Client: My target is a C40 family peptidase from Mycobacteriales: MTRAAATVEPPPPPAPVQASAPPPEPTPAAGSPVGAAAVAAAKSQLGTPYVWGGAAPGGFDCSGLTSWAYRQAGLEIPRVAADQTVGRQVSYQELQPGDLVLWSGHAAMYAGDGMIIEAGSPVQMNPVRTENLGMTFRGFWRPTG

My starting design is a 63-residue minibinder: DEEFDRNYEKLIEMLKKGEYSDDILYLFGYVLEELEENGEDKELYELLKEIMKKVQEYMRKKQ

Computed backbone of the complex, before any changes:
């Protein structure tokens, strides 16, 4: 009997305003020491080449960088991007350093100041975004809760 | 899976056009992760890994 699922009401439609400008930056916040340490670890790897399956200095793939960075901060998160939706889901406005930005097949880490760090070719920093080709956006996630 | 088919076709399209940027690496990552998670199509998984290596070699030479 699946009738209970019918009580999920749709959210009200978004405001009709078309948001072509970049969204406002998230509210500044100090974040957790673990999140800050993960960002520092990821930043220490800027310039590292992309390597499929890589999860250590010398070469990273997307979720290899995020999982490695969190391990340096003392927290284990899953290796695979699709599984990194752990802890608490947060809104764009709640973003703090260390929060994960996740898609169905890509993972990045919010570094503060409207920027993410991610394992492209090479590990690099880019403005935060929610679009990534045809991948489904899975949200922003704070592994520490 | 409709998302997988769409992204796989996009990967193939980018390979045919020679559009070698970080975007193609992200698509390779998506496709390879899905194949690895499912545990099927091992031959395709290994083939795509080898193609990705050659694409990365090509990208480095064009730098």
């Amino acid at each position: 009997m699946t009738r209970a699922a019918a009580t999920v009401e749709p959210p009200p439609p978004p405001a009709p305003v078309q948001a072509s400008a970049p969204p406002p930056e998230p509210t500044p916040a100090a974040g957790s020491p673990v999140g800050a340490a993960a960002v520092a670890a990821a930043k220490s790897q800027l310039g590292t080449p992309y390597v499929w399956g890589g999860a250590a200095p010398g070469g990273f793939d997307c979720s290899g960088l995020t999982s490695w960075a969190y391990r340096q901060a003392g927290l284990e998160i899953p290796r695979v991007a699709a599984d990194q939706t752990v802890g608490r889901q947060v809104s764009y406005q709640e973003l703090q350093p260390g929060d994960l930005v996740l898609w169905s097949g890509h993972a990045a880490m919010y570094a503060g100041d409207g920027m993410i760090i991610e394992a492209g070719s090479p590990v690099q920093m880019n403005p935060v975004r929610t679009e990534n080709l045809g991948m489904t956006f899975r949200g922003f996630w704070r592994p520490t809760g | 899976d409709e998302e997988f088919d769409r992204n796989y076709e996009k990967l193939i399209e980018m390979l045919k056009k020679g559009e070698y940027s970080d975007d193609i690496l992200y698509l390779f990552g998506y496709v390879l992760e899905e194949l690895e998670e499912n545990g099927e199509d091992k031959e395709l998984y290994e083939l795509l890994k080898e193609i990705m290596k050659k694409v990365q070699e090509y990208m480095r030479k064009k730098q």

Where do they meet?

Consultant: Mostly at target loops. Binder helix 1 reaches the target's Ser104, Gly134 and Thr136. Helix 2 runs from the target's Ser121 and Leu133 past His106 to Val80, and helix 3 meets its Tyr50 and Trp52. The structures and binding outcomes here are all computed, with no measurements behind them.

Client: Does L25N with K49E make the association less stable?

Consultant: Yes, it is predicted to be much less stable. Asn25 still touches target Tyr50, and Glu49 target Trp52, but binder Gln56 loses its hydrogen bond to Tyr50's backbone. An amide and a carboxylate may cover these rings less well than leucine and lysine's long stem.

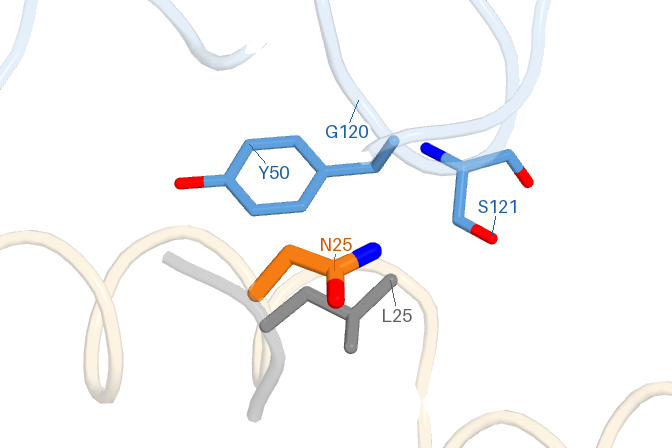
L25N near target Tyr50 and Ser121, with the old side chain gray, the new orange and target residues blue. The close-ups each come from a single predicted structure, whose polar contacts are dashed; the text goes by what most predictions agree on, which may be fewer bonds.

Client: Estimate whether D22L, L27M and E37Y improve, impair or maintain binding.

Consultant: They likely impair it. Tyr37 replaces a like-charge approach to target Asp83 with a hydrogen bond, and Met27 stays against target Leu133. However, Leu22 gives up hydrogen bonds to target Gln124 and the Ser121 backbone, which may outweigh that gain.

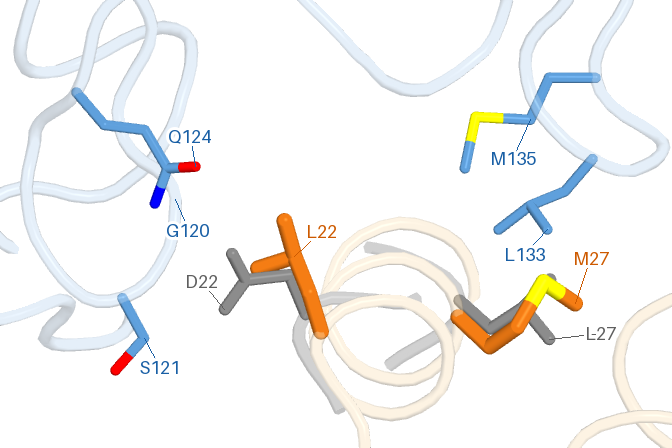
D22L and L27M near target Ser121, Gln124 and Leu133.

Client: True or false: E3K, L32N and E33L change binding very little.

Consultant: False; predicted binding deteriorates sharply. Originally, Glu3 hydrogen-bonds to target Ser104 and Thr136, Leu32 rests against target Trp52, and Glu33 bonds to the target backbone at Ala81 and Ala82. The mutant cannot be placed reliably, so its contacts are unknown.

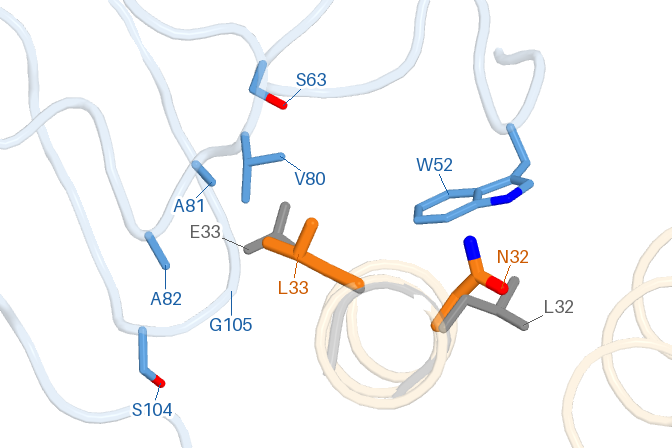
E33L and L32N, overlaid on the earlier pose, near target Trp52, Val80 and Ala82.

Client: Would E3R with D22N give a stronger or weaker binder?

Consultant: Much weaker, by prediction. Asn22 keeps aspartate's hydrogen bonds, but Arg3 loses those of Glu3 and only grazes target Thr136. Binder Arg6 and Asn7 also leave target Gly134, suggesting that helix 1 loosens.

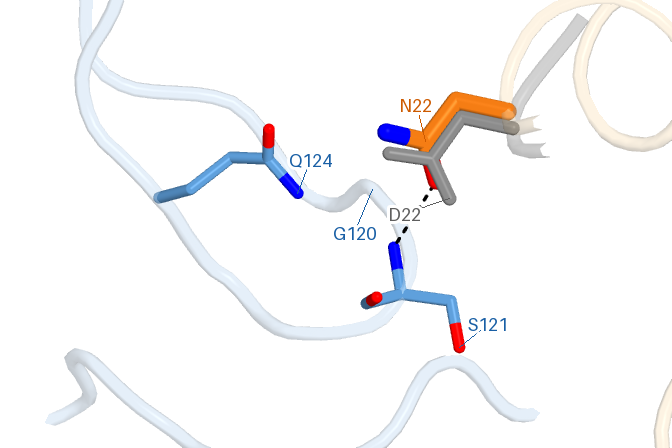
D22N beside target Gly120, Ser121 and Gln124.

Client: Does E3Y with D22H destabilize the association?

Consultant: Yes, a large loss is predicted. Rings replace acidic side chains that hydrogen-bond to the target around Thr136 and Gln124. No dependable arrangement emerges to show which replacement matters more.

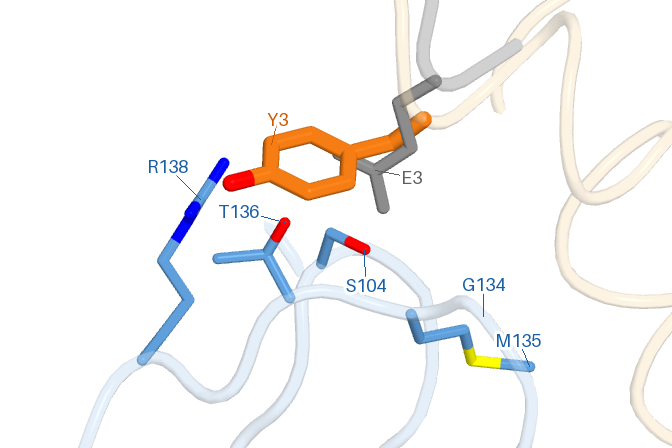
E3Y, overlaid on the earlier pose, near target Ser104 and Thr136.

Client: What is your estimate for N7I with D22N?

Consultant: Binding likely improves, and this mutant becomes the current lead. Position 7 moves from target Gly134 to Met135, a plausible hydrophobic partner for isoleucine. Asn22 keeps the bonds to target Ser121 and Gln124, while binder Lys10 and Tyr26 gain bonds to the target's Leu133 backbone and Glu118, respectively. This suggests that E3R drives the earlier loss alongside D22N.

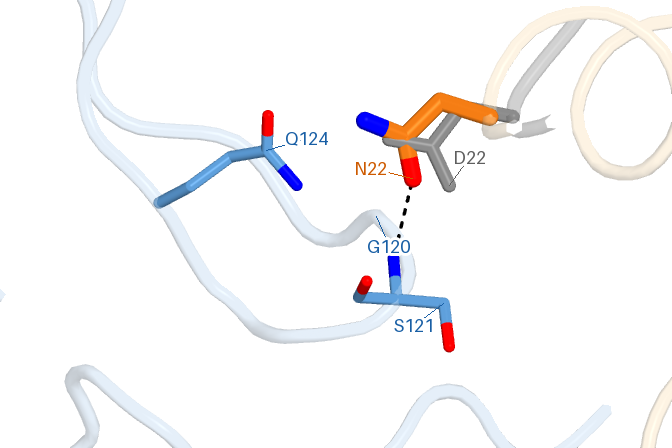
D22N beside target Gly120, Ser121 and Gln124.

Client: True or false: against the current lead, D23I with E37Y changes little.

Consultant: False; modelled binding falls steeply. Ile23 still meets target Leu133, but Tyr37 loses glutamate's contact with target Val80. Binder Asn22 also loses its bond to target Gln124, perhaps disturbed by its new neighbor.

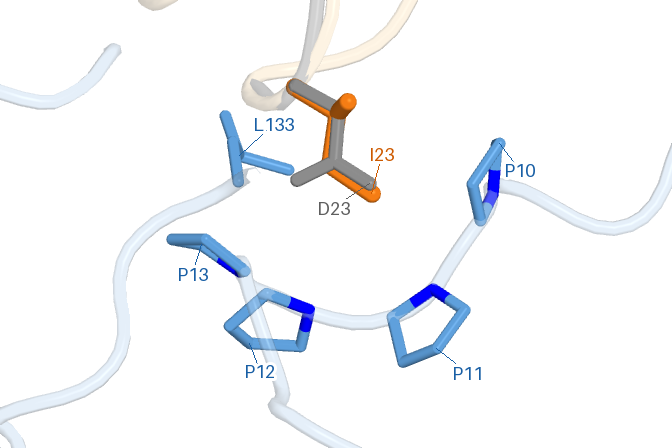
D23I near target Leu133 and Pro10 to Pro13, with the old binder overlaid on the new pose.

Client: Would you call a mutant with Y45F and Q56E stronger or weaker?

Consultant: Neither; predicted binding is comparable, and the lead stays. Lacking the hydroxyl, Phe45 loses the hydrogen bond to target Trp52. Glu56 bonds to target Ser121 instead of the Tyr50 backbone, and binder Arg60 reaches target Pro49. These changes may cancel.

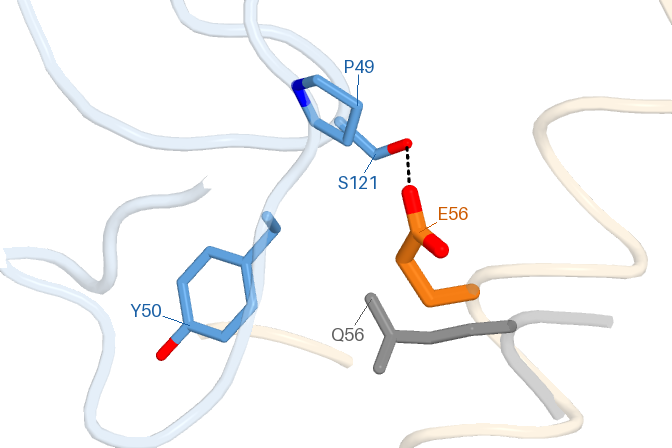
Q56E near target Pro49, Tyr50 and Ser121.

Client: Do K10S, Y26T and L32N make the association less stable?

Consultant: Yes, far less stable in the prediction. Ser10 loses the bond to target Leu133, and Thr26 keeps target His106 and Leu133 but loses Glu118. Asn32 leaves target Trp52, whose broad ring probably suits leucine better than a small amide.

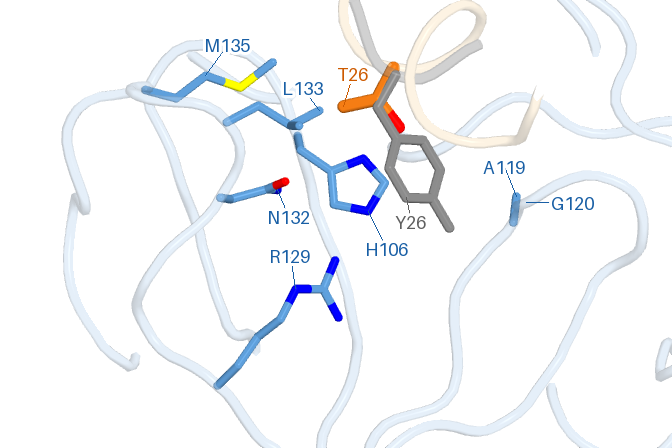
Y26T near target His106, Leu133 and Met135.

Client: Estimate the effect of K10L with E33M.

Consultant: They likely impair binding. Leu10 only brushes target Leu133, and Met33 shifts from target Val80 and Ala82 to Gly105. Both give up hydrogen bonds to the target backbone, though neither loss can be singled out as the cause.

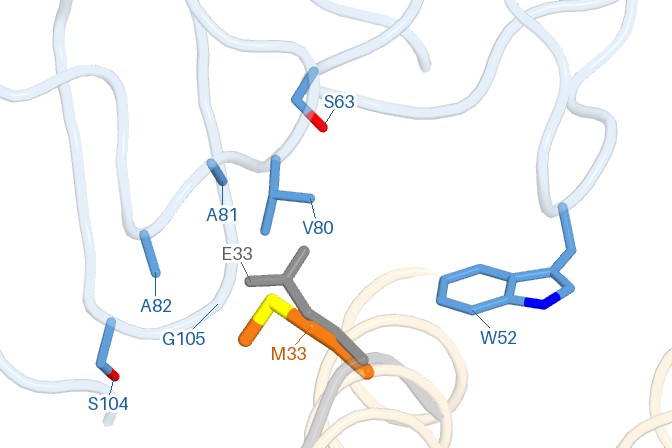
E33M near target Val80, Ala82 and Gly105.

Client: True or false: D23E, Y26F and L32F change binding very little.

Consultant: False; it is expected to deteriorate. Each keeps its target neighbors, but Phe26 cannot hydrogen-bond to target Glu118. Binder Lys49 also loses target Trp52, possibly displaced by the bulkier Phe32.

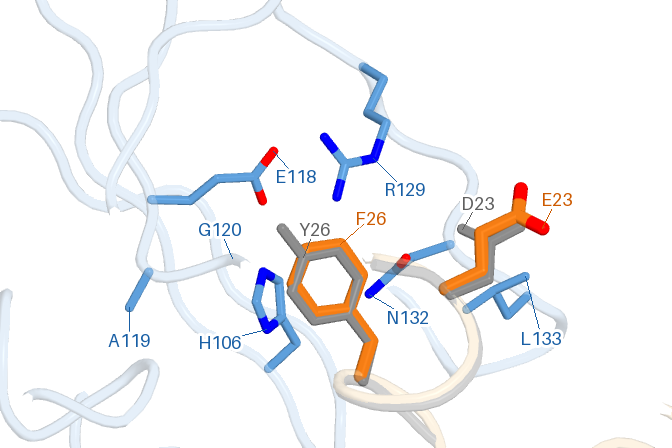
Y26F and D23E near target His106, Glu118 and Leu133.

Client: With E3Y and E33F, is the binder stronger or weaker?

Consultant: It is predicted to be far weaker. Aromatics replace the glutamates that bond to target Ser104, Thr136 and Ala82. They may fit those polar groups poorly, but the mutant's placement is too uncertain to tell.

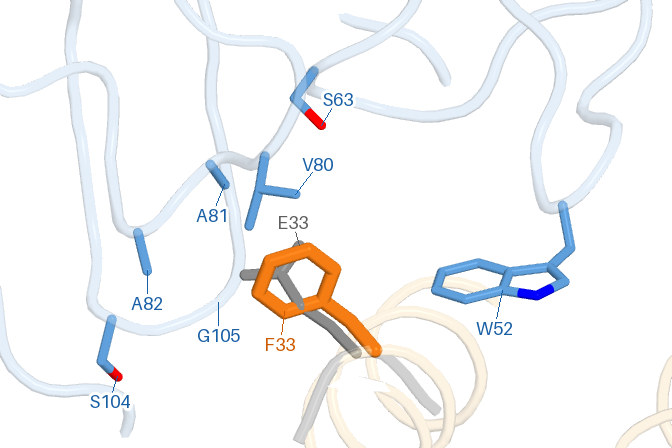
E33F, overlaid on the earlier pose, near target Trp52, Val80 and Ala82.

Client: Do L25I, Y26I and E34K make the association less stable?

Consultant: No, it is predicted to be more stable, and this becomes the current lead. Ile25 keeps target Tyr50 and Ser121. Ile26 holds target His106 and Leu133 without the Glu118 bond, which therefore seems dispensable. Where Glu34 hardly reaches target Ser104, Lys34 donates a hydrogen bond to its backbone. The credit cannot be divided among them.

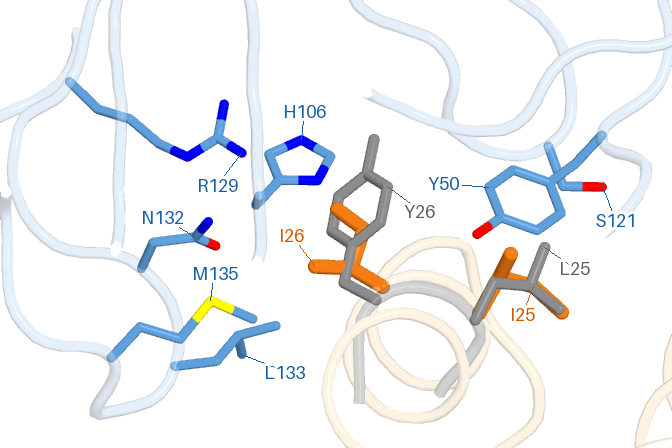
Y26I and L25I near target Tyr50, His106, Ser121 and Leu133.

Client: Estimate how M14A, G29H and Q56E affect binding.

Consultant: They likely maintain it, and are not carried forward. Position 14 has no lasting target contact either way. Unlike glycine, His29 hydrogen-bonds to target Tyr50 and nestles against Trp52, Asp61 and Cys62, while Glu56 bonds to target Ser121. Perhaps offsetting this, binder Ile7 loses target Met135, and binder Glu33 loses Trp52.

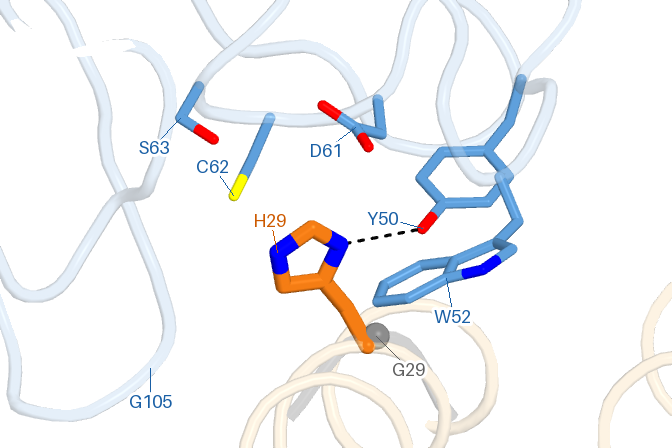
G29H among target Tyr50, Trp52, Asp61 and Cys62.

Client: True or false: G29H and Q56E alone change binding very little.

Consultant: True, as modelled, so the lead stays. His29 and Glu56 form the same hydrogen bonds, and with Met14 retained, binder Ile7 keeps target Met135. M14A thus seems to matter little, and the added contacts bring no clear benefit.

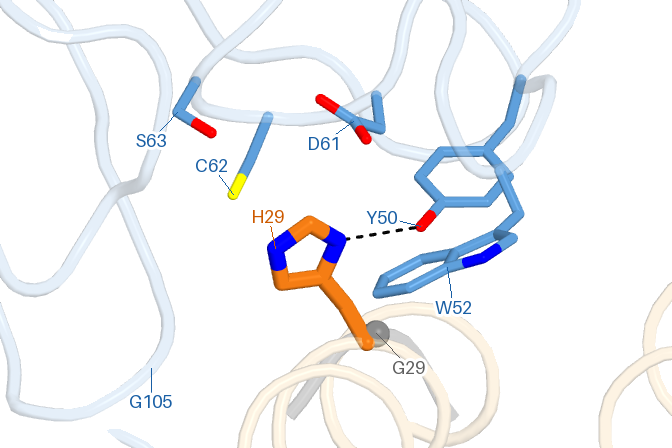
G29H among target Tyr50, Trp52, Asp61 and Cys62.

Client: Would E3Y with E36V be stronger or weaker?

Consultant: Much weaker, the prediction says. Position 36 only skims target Trp52 before and after. Tyr3 loses the bonds to target Ser104 and Thr136 and the contact with Met135, making it the likelier cause.

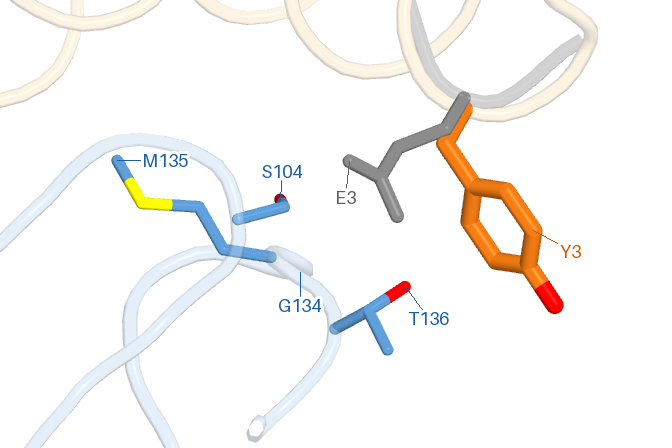
E3Y near target Ser104, Met135 and Thr136.

Client: Do L27F, L32M and K49T destabilize the association?

Consultant: Yes, modelled stability drops greatly. Phe27 stays on target Leu133 and Met32 on target Trp52, but Thr49 loses that ring, probably being too short. Contacts alone do not explain so large a drop.

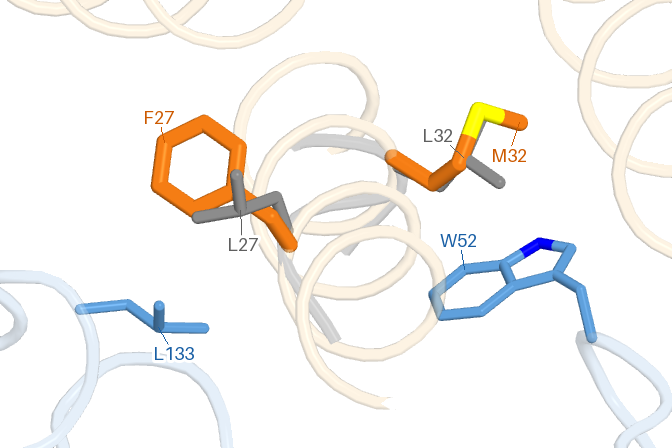
L27F and L32M near target Leu133 and Trp52.

Client: What is your estimate for L27M with E33I?

Consultant: Binding is likely maintained, and the lead is unchanged. Met27 keeps target Leu133. Ile33 loses target Val80 and the Ala82 backbone bond but lies against Trp52 and Gly105, so nonpolar contact may compensate.

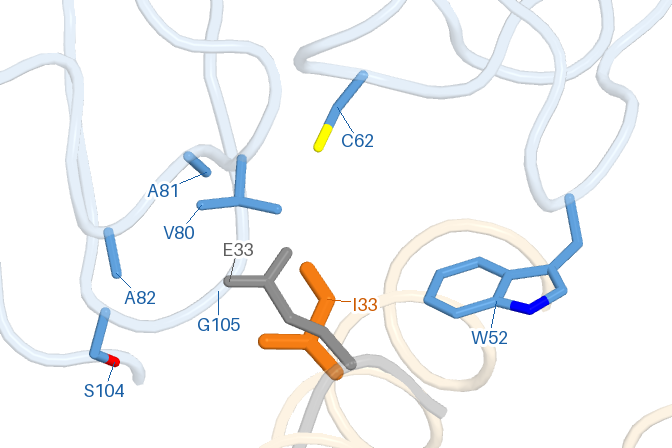
E33I near target Trp52, Ala82 and Gly105.

Client: True or false: N22Y, G29A and L32M change binding very little.

Consultant: False; predicted binding deteriorates greatly. Tyr22 leans on target Gln124 but loses the hydrogen bonds to it and Ser121. Ala29 and Met32 touch target Trp52, while binder Glu33 and Tyr45 lose their packing there, which could reflect crowding.

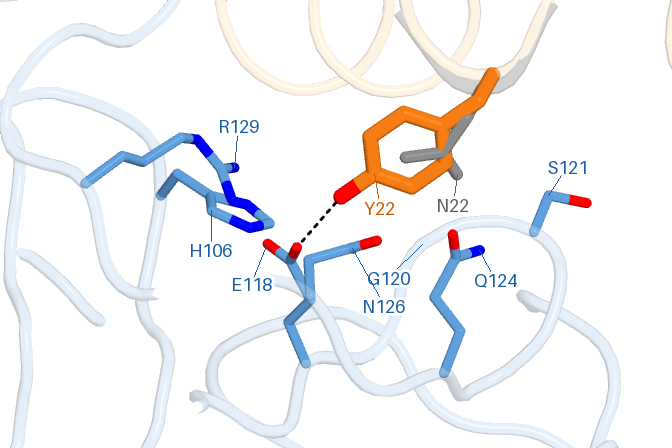
N22Y near target Gly120, Ser121 and Gln124.

Client: Which design is best overall?

Consultant: The one carrying N7I, D22N, L25I, Y26I and E34K, predicted to bind far better than the start, with a confidently modelled interface: DEEFDRIYEKLIEMLKKGEYSNDIIILFGYVLEKLEENGEDKELYELLKEIMKKVQEYMRKKQ

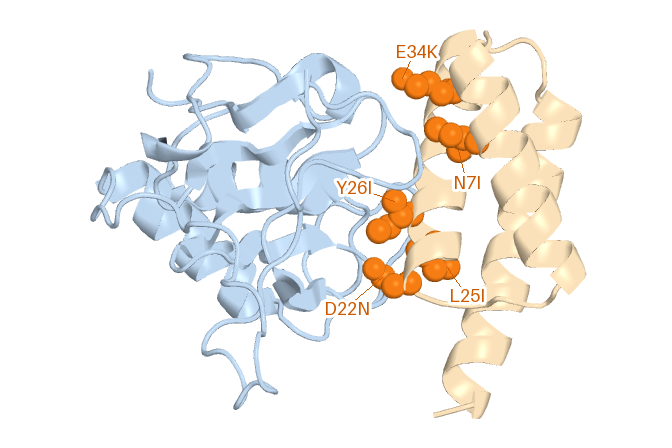
The final complex, with the target pale blue, the binder pale orange and side chains that differ from the start as orange spheres.

Client: What does this target want from a binder?

Consultant: The predictions favor polar anchors around a hydrophobic middle, though grouped replacements make each preference an inference. The anchors are binder Glu3, bonding to target Ser104 and Thr136, and a compact polar residue such as Asn22, bonding to target Ser121 and Gln124. Binder Lys34 adds a donor for the Ser104 backbone.

Aliphatic side chains suit the middle: binder Ile7 on target Met135, Ile25 on Tyr50, and Ile26 and Leu27 on Leu133. Binder Tyr30 covers target Ser104 and Gly105, while binder Leu32, Tyr45 and Lys49 surround target Trp52.

The predictions argue against basic or aromatic residues at binder position 3, and against leucine or rings at 22. They also favor keeping Asp23, Leu32 and Lys49, since every mutant altering them fares worse. Histidine at 29 and isoleucine at 33 appear tolerated, without a predicted gain.